# Reshaping a minibinder against dihydroorotase

The target was dihydroorotase from Flavobacteriaceae.

Target sequence: MKKYLITTVIALIATFSINAQEAKIKVEKGDLLEIVKPSSHEFKYINFPKKNFIIKRGGIANDKLVNGEEVVVTKVTKEKDGSTTISIKPTDGSRFYQAIPIVTVDFEKAIKSGEIKVLEI

Starting binder sequence: SNRMRLYEYALVIIPLLRLLRAMPEVSPEIIQFAIDSARNVIKTMRDNGYHESADRAERELDDALQ

Backbone model:
């Protein structure tokens, strides 16, 4: 009796552990993300325009305007190399740096570098 | 979603670990297998960027091992 219980529990643990190892990060249109902070002196994997372009568009080139901002995925593109490019916009209808409505993100690199995170709620 | 699947796997493994630890007839090797399995799921969460979920699962695992 108890041998079957123990064996069943082991099999369940093994099954969940194996299935977890096969999981890949996914992103879909409508997913919510948060911009955290640049991975260096500027964002490398969130493809914001250069500061002079932001200013030319009447924006304010200060990363405080985008750090901590909640964004929604508007488009997902799978690249040939298996990487994922997404388009994002602020959820509140504002523009990045008060000027830029939508940008692209090198999703896997942005996640790994800590520039962006998935909202887990 | 992939986040929910991974977190759910940890939330199943950890109570099963508690059950195994409560049974004196379960060998240390089986207990260690369960611990390693939970740690592997948590590592997979971190590799996928689910740091908050991984931190929560790690706290649950640490609590289960006290």
């Amino acid at each position: 009796m108890k041998k079957y219980l123990i064996t069943t529990v082991i099999a369940l643990i093994a099954t969940f552990s194996i299935n977890a190892q096969e999981a890949k990060i996914k992103v879909e249109k409508g997913d919510l993300l948060e911009i955290v902070k640049p991975s260096s002196h500027e964002f490398k994997y969130i493809n914001f325009p250069k500061k002079n372009f932001i200013i030319k568009r009447g924006g304010i080139a200060n990363d405080k305007l985008v750090n901590g901002e909640e964004v929604v995925v508007t488009k997902v593109t799978k690249e040939k190399d298996g990487s994922t490019t997404i388009s994002i916009k602020p959820t509140d209808g504002s523009r990045f740096y008060q000027a830029i409505p939508i940008v692209t993100v090198d999703f896997e690199k942005a996640i790994k570098s800590g520039e962006i995170k998935v909202l887990e709620i | 979603s992939n986040r929910m699947r991974l977190y759910e796997y940890a939330l199943v493994i950890i109570p099963l670990l508690r059950l195994l630890r409560a049974m004196p007839e379960v060998s240390p090797e089986i207990i260690q297998f369960a611990i390693d399995s939970a740690r592997n799921v948590i590592k997979t969460m971190r590799d996928n960027g689910y740091h908050e979920s991984a931190d929560r699962a790690e706290r649950e695992l640490d609590d289960a091992l006290q």

Every structure and outcome here was predicted by computer, with nothing measured in the lab.

## 1. Positions 6, 13 and 19

With L to N at position 6, I to W at 13 and L to M at 19, the binder was predicted to underperform the incumbent, our starting design. All three sat in its first helix: L6 against target A20 and A23, I13 against target I13 and F16, and L19 just grazing target V9. No reliable pose emerged. Added polarity or bulk may have disturbed this greasy face.

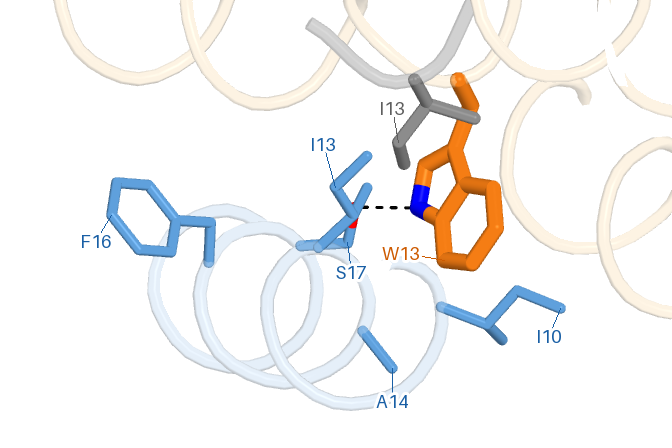
I to W at binder position 13 near target I13 and F16, with the old side chain gray, the new one orange and target residues blue. Dashes in these pictures mark polar contacts in a single prediction; the description keeps to bonds found in a majority of the models.

## 2. Position 16

Introduced alone, L to V at position 16 impaired predicted binding. In the first helix, leucine had reached target V9, L12 and I13, and with valine the binder could not be placed confidently. Valine is shorter and less comfortable in helices, so reach or helix stability probably suffered.

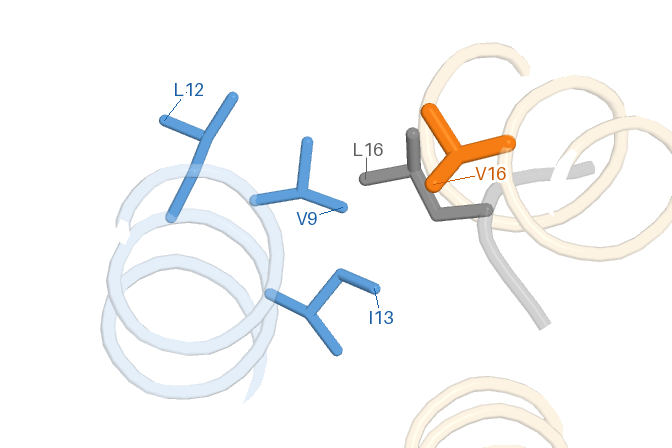
L to V at position 16, beside target V9, L12 and I13.

## 3. Positions 13, 51 and 53

Judged against the incumbent, a candidate with I to N at position 13, H to N at 51 and S to V at 53 had a looser predicted hold. Its pose was uncertain. Asparagine offered little to the nonpolar target I13 and F16. In the third helix, H51 had only brushed target E120, but S53 had hydrogen-bonded to it, and valine lacks serine's hydroxyl.

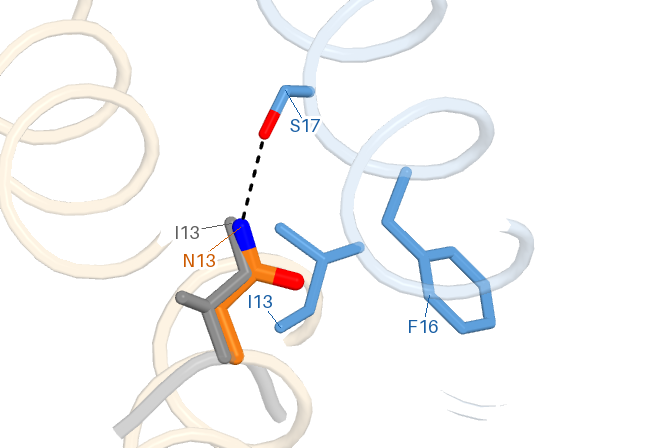
I to N at position 13, near target I13, F16 and S17.

## 4. Position 44

With T to A at position 44, the binder was expected to outbind the incumbent, and we carried the change forward. In the second helix, threonine had skimmed target A20 and Q21, whereas alanine settled against A20. Binder N40 gained a backbone hydrogen bond with target Q21, while binder D47 formed a salt bridge with target K112. The smaller, helix-friendly residue probably allowed a closer fit.

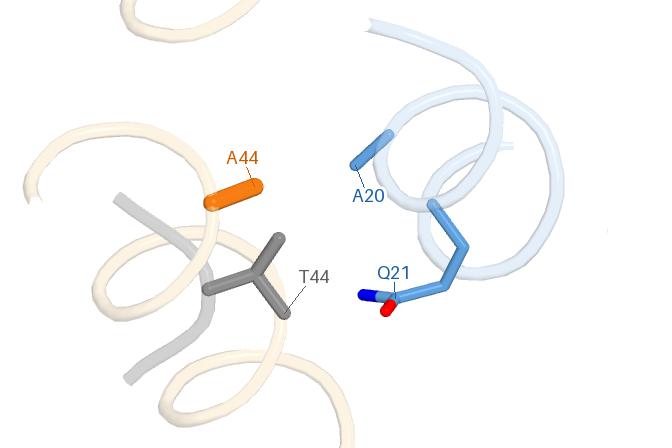
T to A at position 44, beside target A20 and Q21.

## 5. Positions 3, 20 and 48

Together, R to K at position 3, L to M at 20 and N to Y at 48 sharply impaired predicted binding. Binder R3 had been marginal at target E120, and L20 had rested on target V9. N48, in the second helix, had hydrogen-bonded to the backbone of target A23 and I25, an arrangement tyrosine would struggle to copy. No dependable pose remained to test that idea.

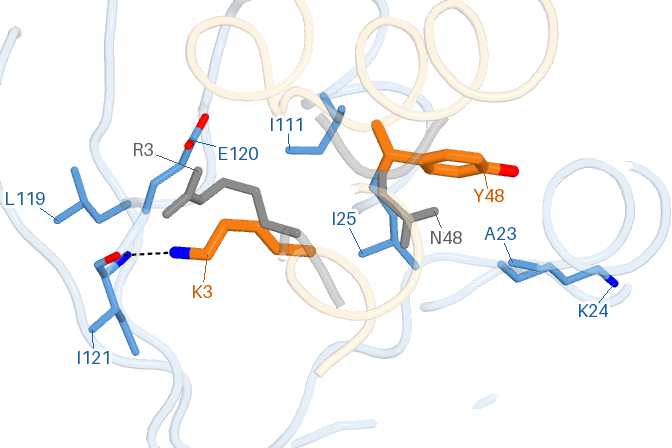
N to Y at position 48 and R to K at 3, with target A23, I25 and E120.

## 6. Positions 6, 40 and 41

The modelled hold was looser with L to M at position 6, N to D at 40 and V to T at 41. Methionine kept target A23 but lost A20. Aspartate gave up the hydrogen bond with target Q21, and threonine kept target A20, though with a more polar surface. Binder A44 also left target A20, so a poorer fit there may have contributed.

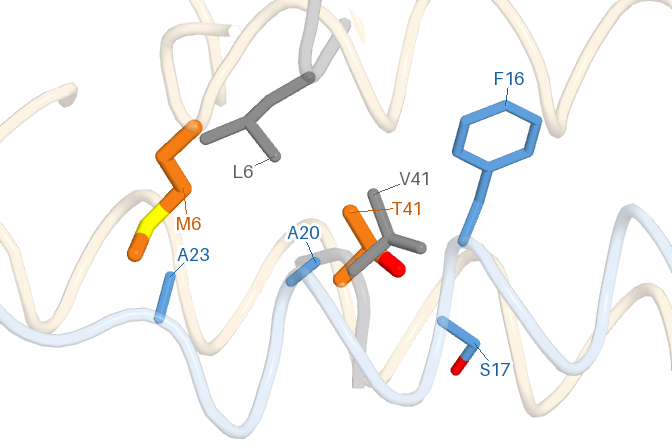
V to T at position 41 and L to M at 6, near target A20 and A23.

## 7. Positions 3, 43 and 49

Carrying R to E at position 3, K to R at 43 and G to D at 49, the binder was predicted to trail the incumbent. Its placement was unresolved. The first change put an acid near target E120, and the second kept a positive charge near target K112. The third replaced a loop glycine beside target I111, perhaps restricting the turn.

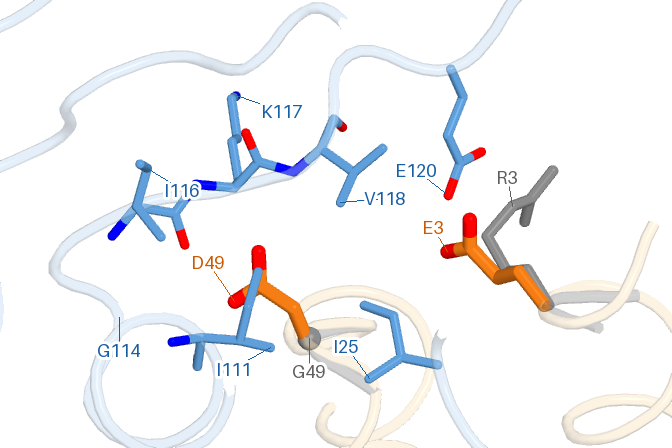
G to D at position 49 and R to E at 3, laid onto the earlier pose near target I111, V118 and E120.

## 8. Positions 20, 40 and 48

Introducing L to Y at position 20, N to A at 40 and N to S at 48 greatly weakened predicted binding and left no trustworthy pose. Tyrosine may have crowded target V9. Both asparagines had made hydrogen bonds, N40 with target Q21 and N48 with target A23 and I25, and serine may have been too short to substitute.

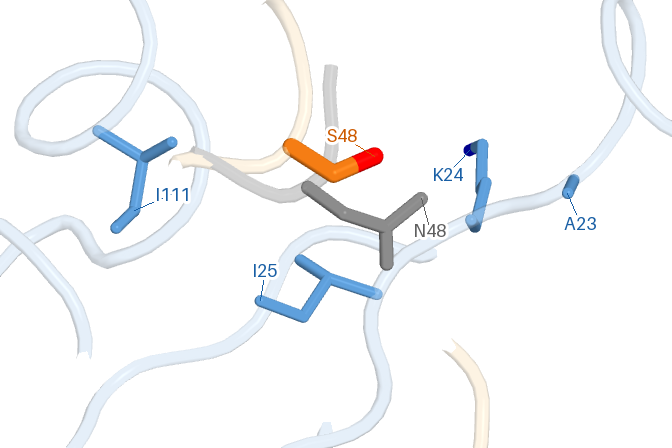
N to S at position 48, near target A23, K24 and I25.

## 9. Positions 2, 9 and 26

Against the incumbent, N to R at position 2, Y to F at 9 and V to I at 26 gave a far looser computed hold. Binder N2 had hardly met target K24, Y9 had lain against target F16, N19 and A20, and loop residue V26 against target I6. No convincing pose emerged, and those contacts did not explain so large a drop.

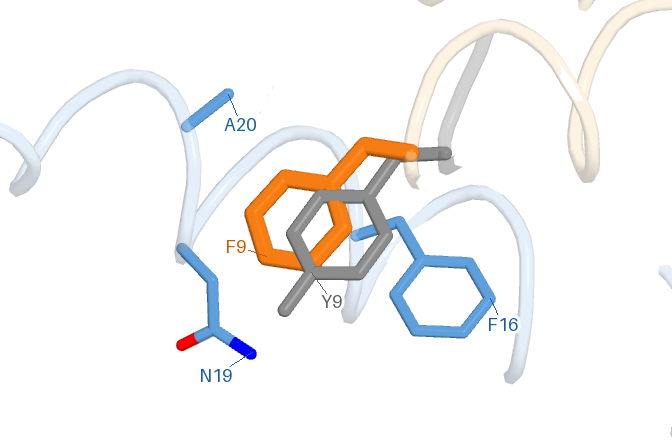
Y to F at position 9, beside target F16, N19 and A20.

## 10. Positions 9, 50 and 52

With Y to E at position 9, Y to F at 50 and E to K at 52, the binder was predicted to beat the incumbent, and we kept all three. Glutamate retained only a light touch on target F16, but F50, in a loop, lay against target V118 and E120. K52 made backbone hydrogen bonds with target E120, where its predecessor had no steady contact. Replacing an acid near that glutamate plausibly helped, though no change was isolated.

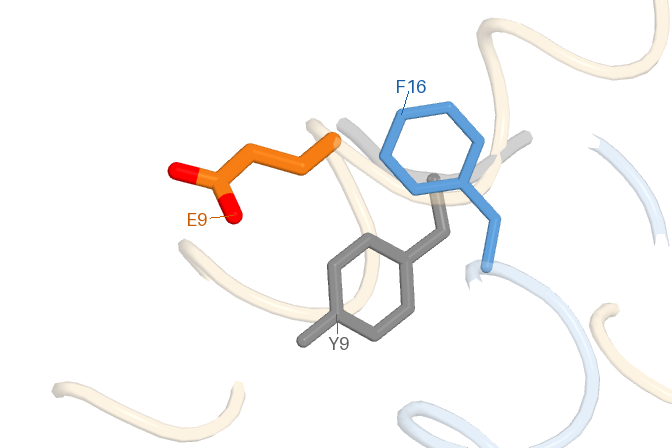
Y to E at position 9 near target F16, with the old binder laid onto the new pose.

## 11. Positions 40, 48 and 53

Combined, N to H at position 40, N to V at 48 and S to N at 53 severely impaired predicted binding. The original residues had met target Q21, I25 and E120, respectively. With the new pose undetermined, we could only suspect that altered shapes disrupted these polar contact sites.

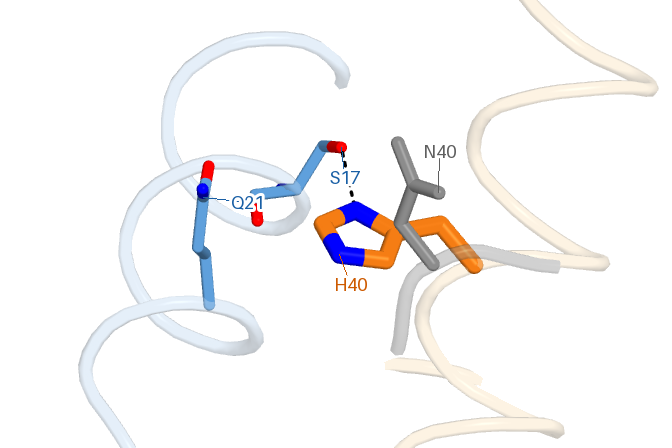
N to H at position 40, near target S17 and Q21.

## 12. Positions 3, 47 and 48

The predicted grip was looser with R to W at position 3, D to W at 47 and N to V at 48. W3 spread over target I25, K26, V27 and V118, but lost arginine's hydrogen bonds to the target backbone. W47 met target I111 and K112, while V48 traded target I25 for a backbone bond with V118. Binder G49 and K52 each lost a backbone bond, and the extra aromatic surface apparently did not compensate.

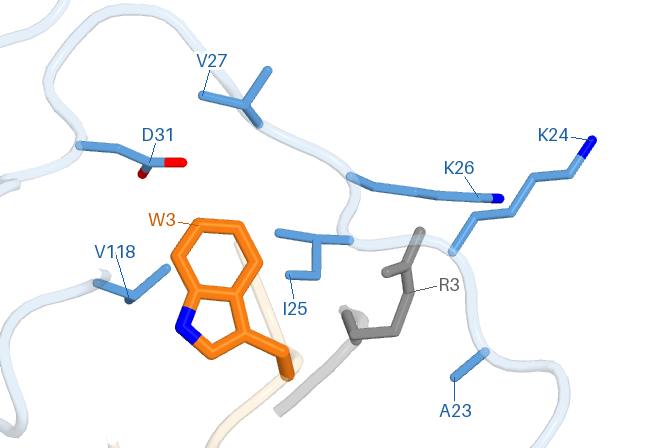
R to W at position 3, near target K24, I25, K26 and V118.

## 13. Position 2

With N to Q at position 2, the binder was expected to track the incumbent closely, so the incumbent stayed. Neither amide made steady contact with the target from the start of the first helix.

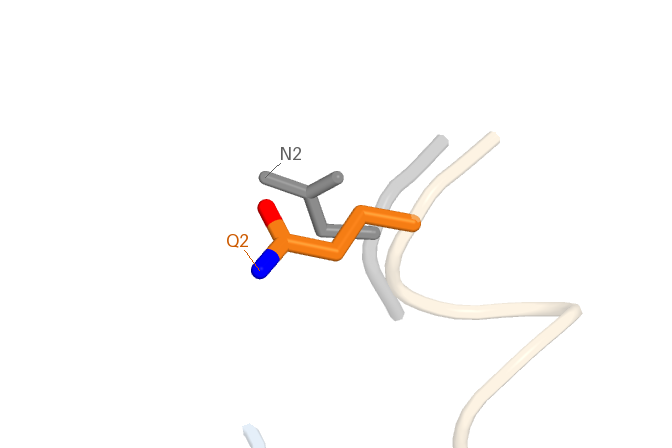
N to Q at position 2, with no target residue close enough to draw.

## 14. Positions 2, 23 and 50

Introduced together, N to Q at position 2, M to N at 23 and F to Y at 50 greatly improved predicted binding, giving a new incumbent. Q2 now met target A23 and K26 and hydrogen-bonded to the K24 backbone. Loop residue N23 mostly relinquished methionine's contact with target I6, and the restored Y50 kept target V118. Binder R5 gained a bond to the backbone of target N19. Since Q2 alone had been neutral, the gain presumably needed one or both other changes.

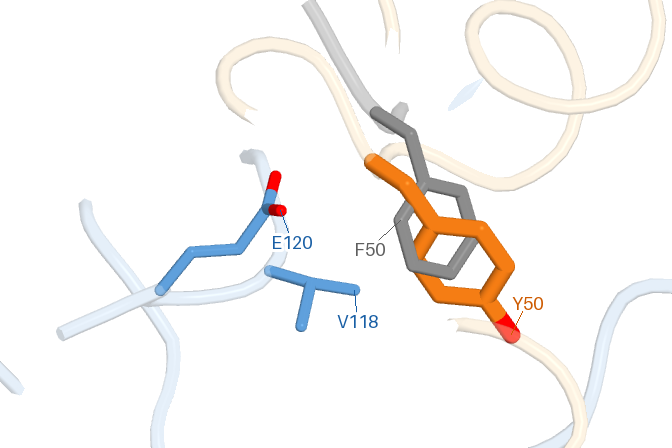
F to Y at position 50, near target V118 and E120.

## 15. Positions 9, 13 and 16

Compared with the incumbent, E to Q at position 9, I to V at 13 and L to N at 16 gave a much looser modelled hold, with no credible pose. These first-helix residues had together covered target V9, I13 and F16. Shortening one hydrophobic side chain and making another polar probably undermined that fit.

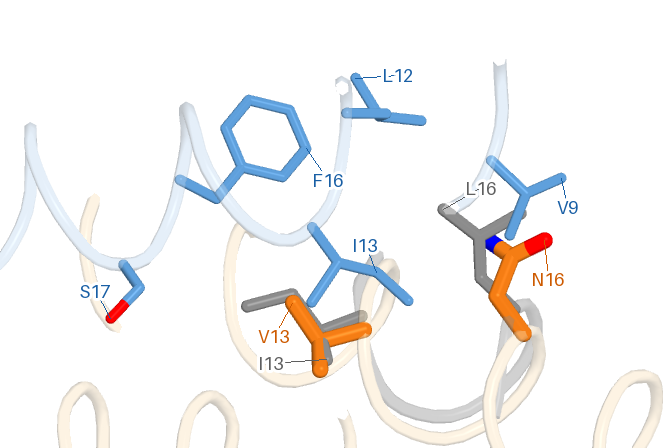
L to N at position 16 and I to V at 13, facing target V9, I13 and F16.

## 16. Positions 2, 44 and 47

With Q to W at position 2, A to W at 44 and D to Y at 47, the binder was predicted to fall far behind. W2 lost glutamine's contacts, and W44 met target Q21 instead of A20. Y47 gained a hydrogen bond to target K112, but binder R5 and L6 lost target N19 and A20. Bulk at 44 may have pushed the partners out of register.

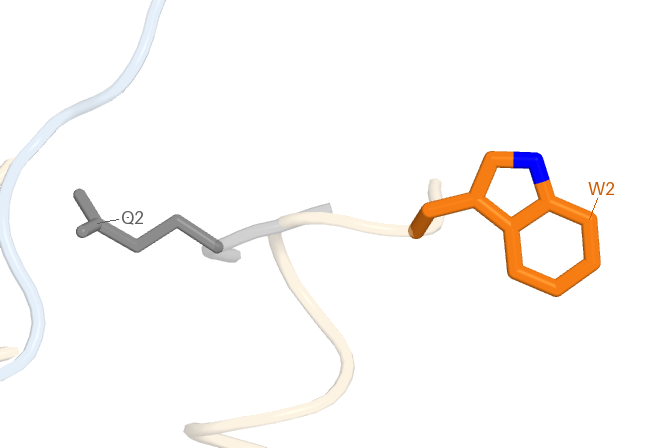
Q to W at position 2, with the old binder laid onto the new pose and no target residue close enough to draw.

## 17. Position 48

On its own, N to E at position 48 badly impaired predicted binding and left the pose uncertain. Asparagine had nestled against target I25 and hydrogen-bonded to its backbone. Glutamate is longer, charged and cannot donate a side-chain hydrogen bond, suggesting that this site needed a compact amide.

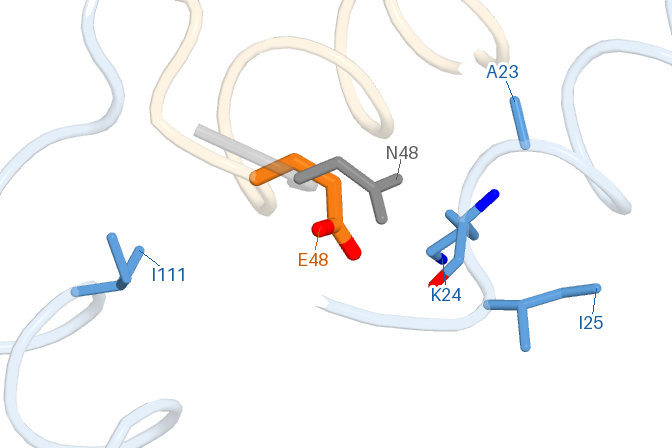
N to E at position 48, near target A23, K24 and I25.

## What the predictions favored

Candidate 14 was the best overall, predicted to bind far better than the start. It differed by Q2, E9, N23, A44 and K52.

Final binder sequence: SQRMRLYEEALVIIPLLRLLRANPEVSPEIIQFAIDSARNVIKAMRDNGYHKSADRAERELDDALQ

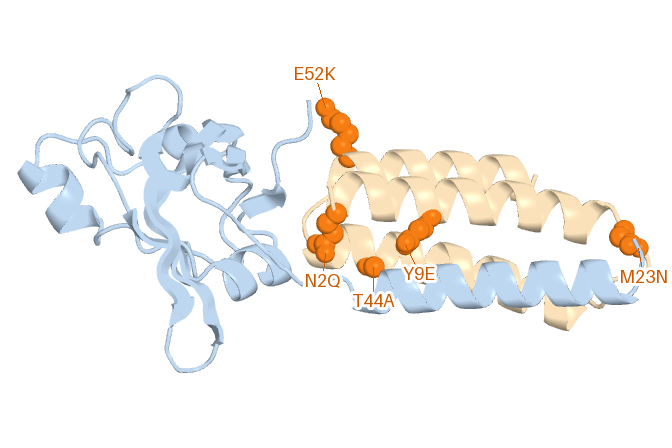
The final complex, with the target pale blue, the binder pale orange and side chains differing from the start as orange spheres.

The predictions favored a nonpolar face against the target's helix from I6 to A20, supplied by binder L6, V12, I13, L16, L20, V26, I30, F33 and V41. Single changes supported leucine at binder position 16, a small alanine at 44 and asparagine at 48.

Less firmly, they favored polar partners further along: binder Q2 and R5 bonding to the target backbone, G49 and Y50 at target V118, and K52 and S53 at target E120. They argued against shortening binder L16 or replacing N48 and, on evidence from combined changes, against polar residues at 13 and 16, bulk at 44 or acids near target E120.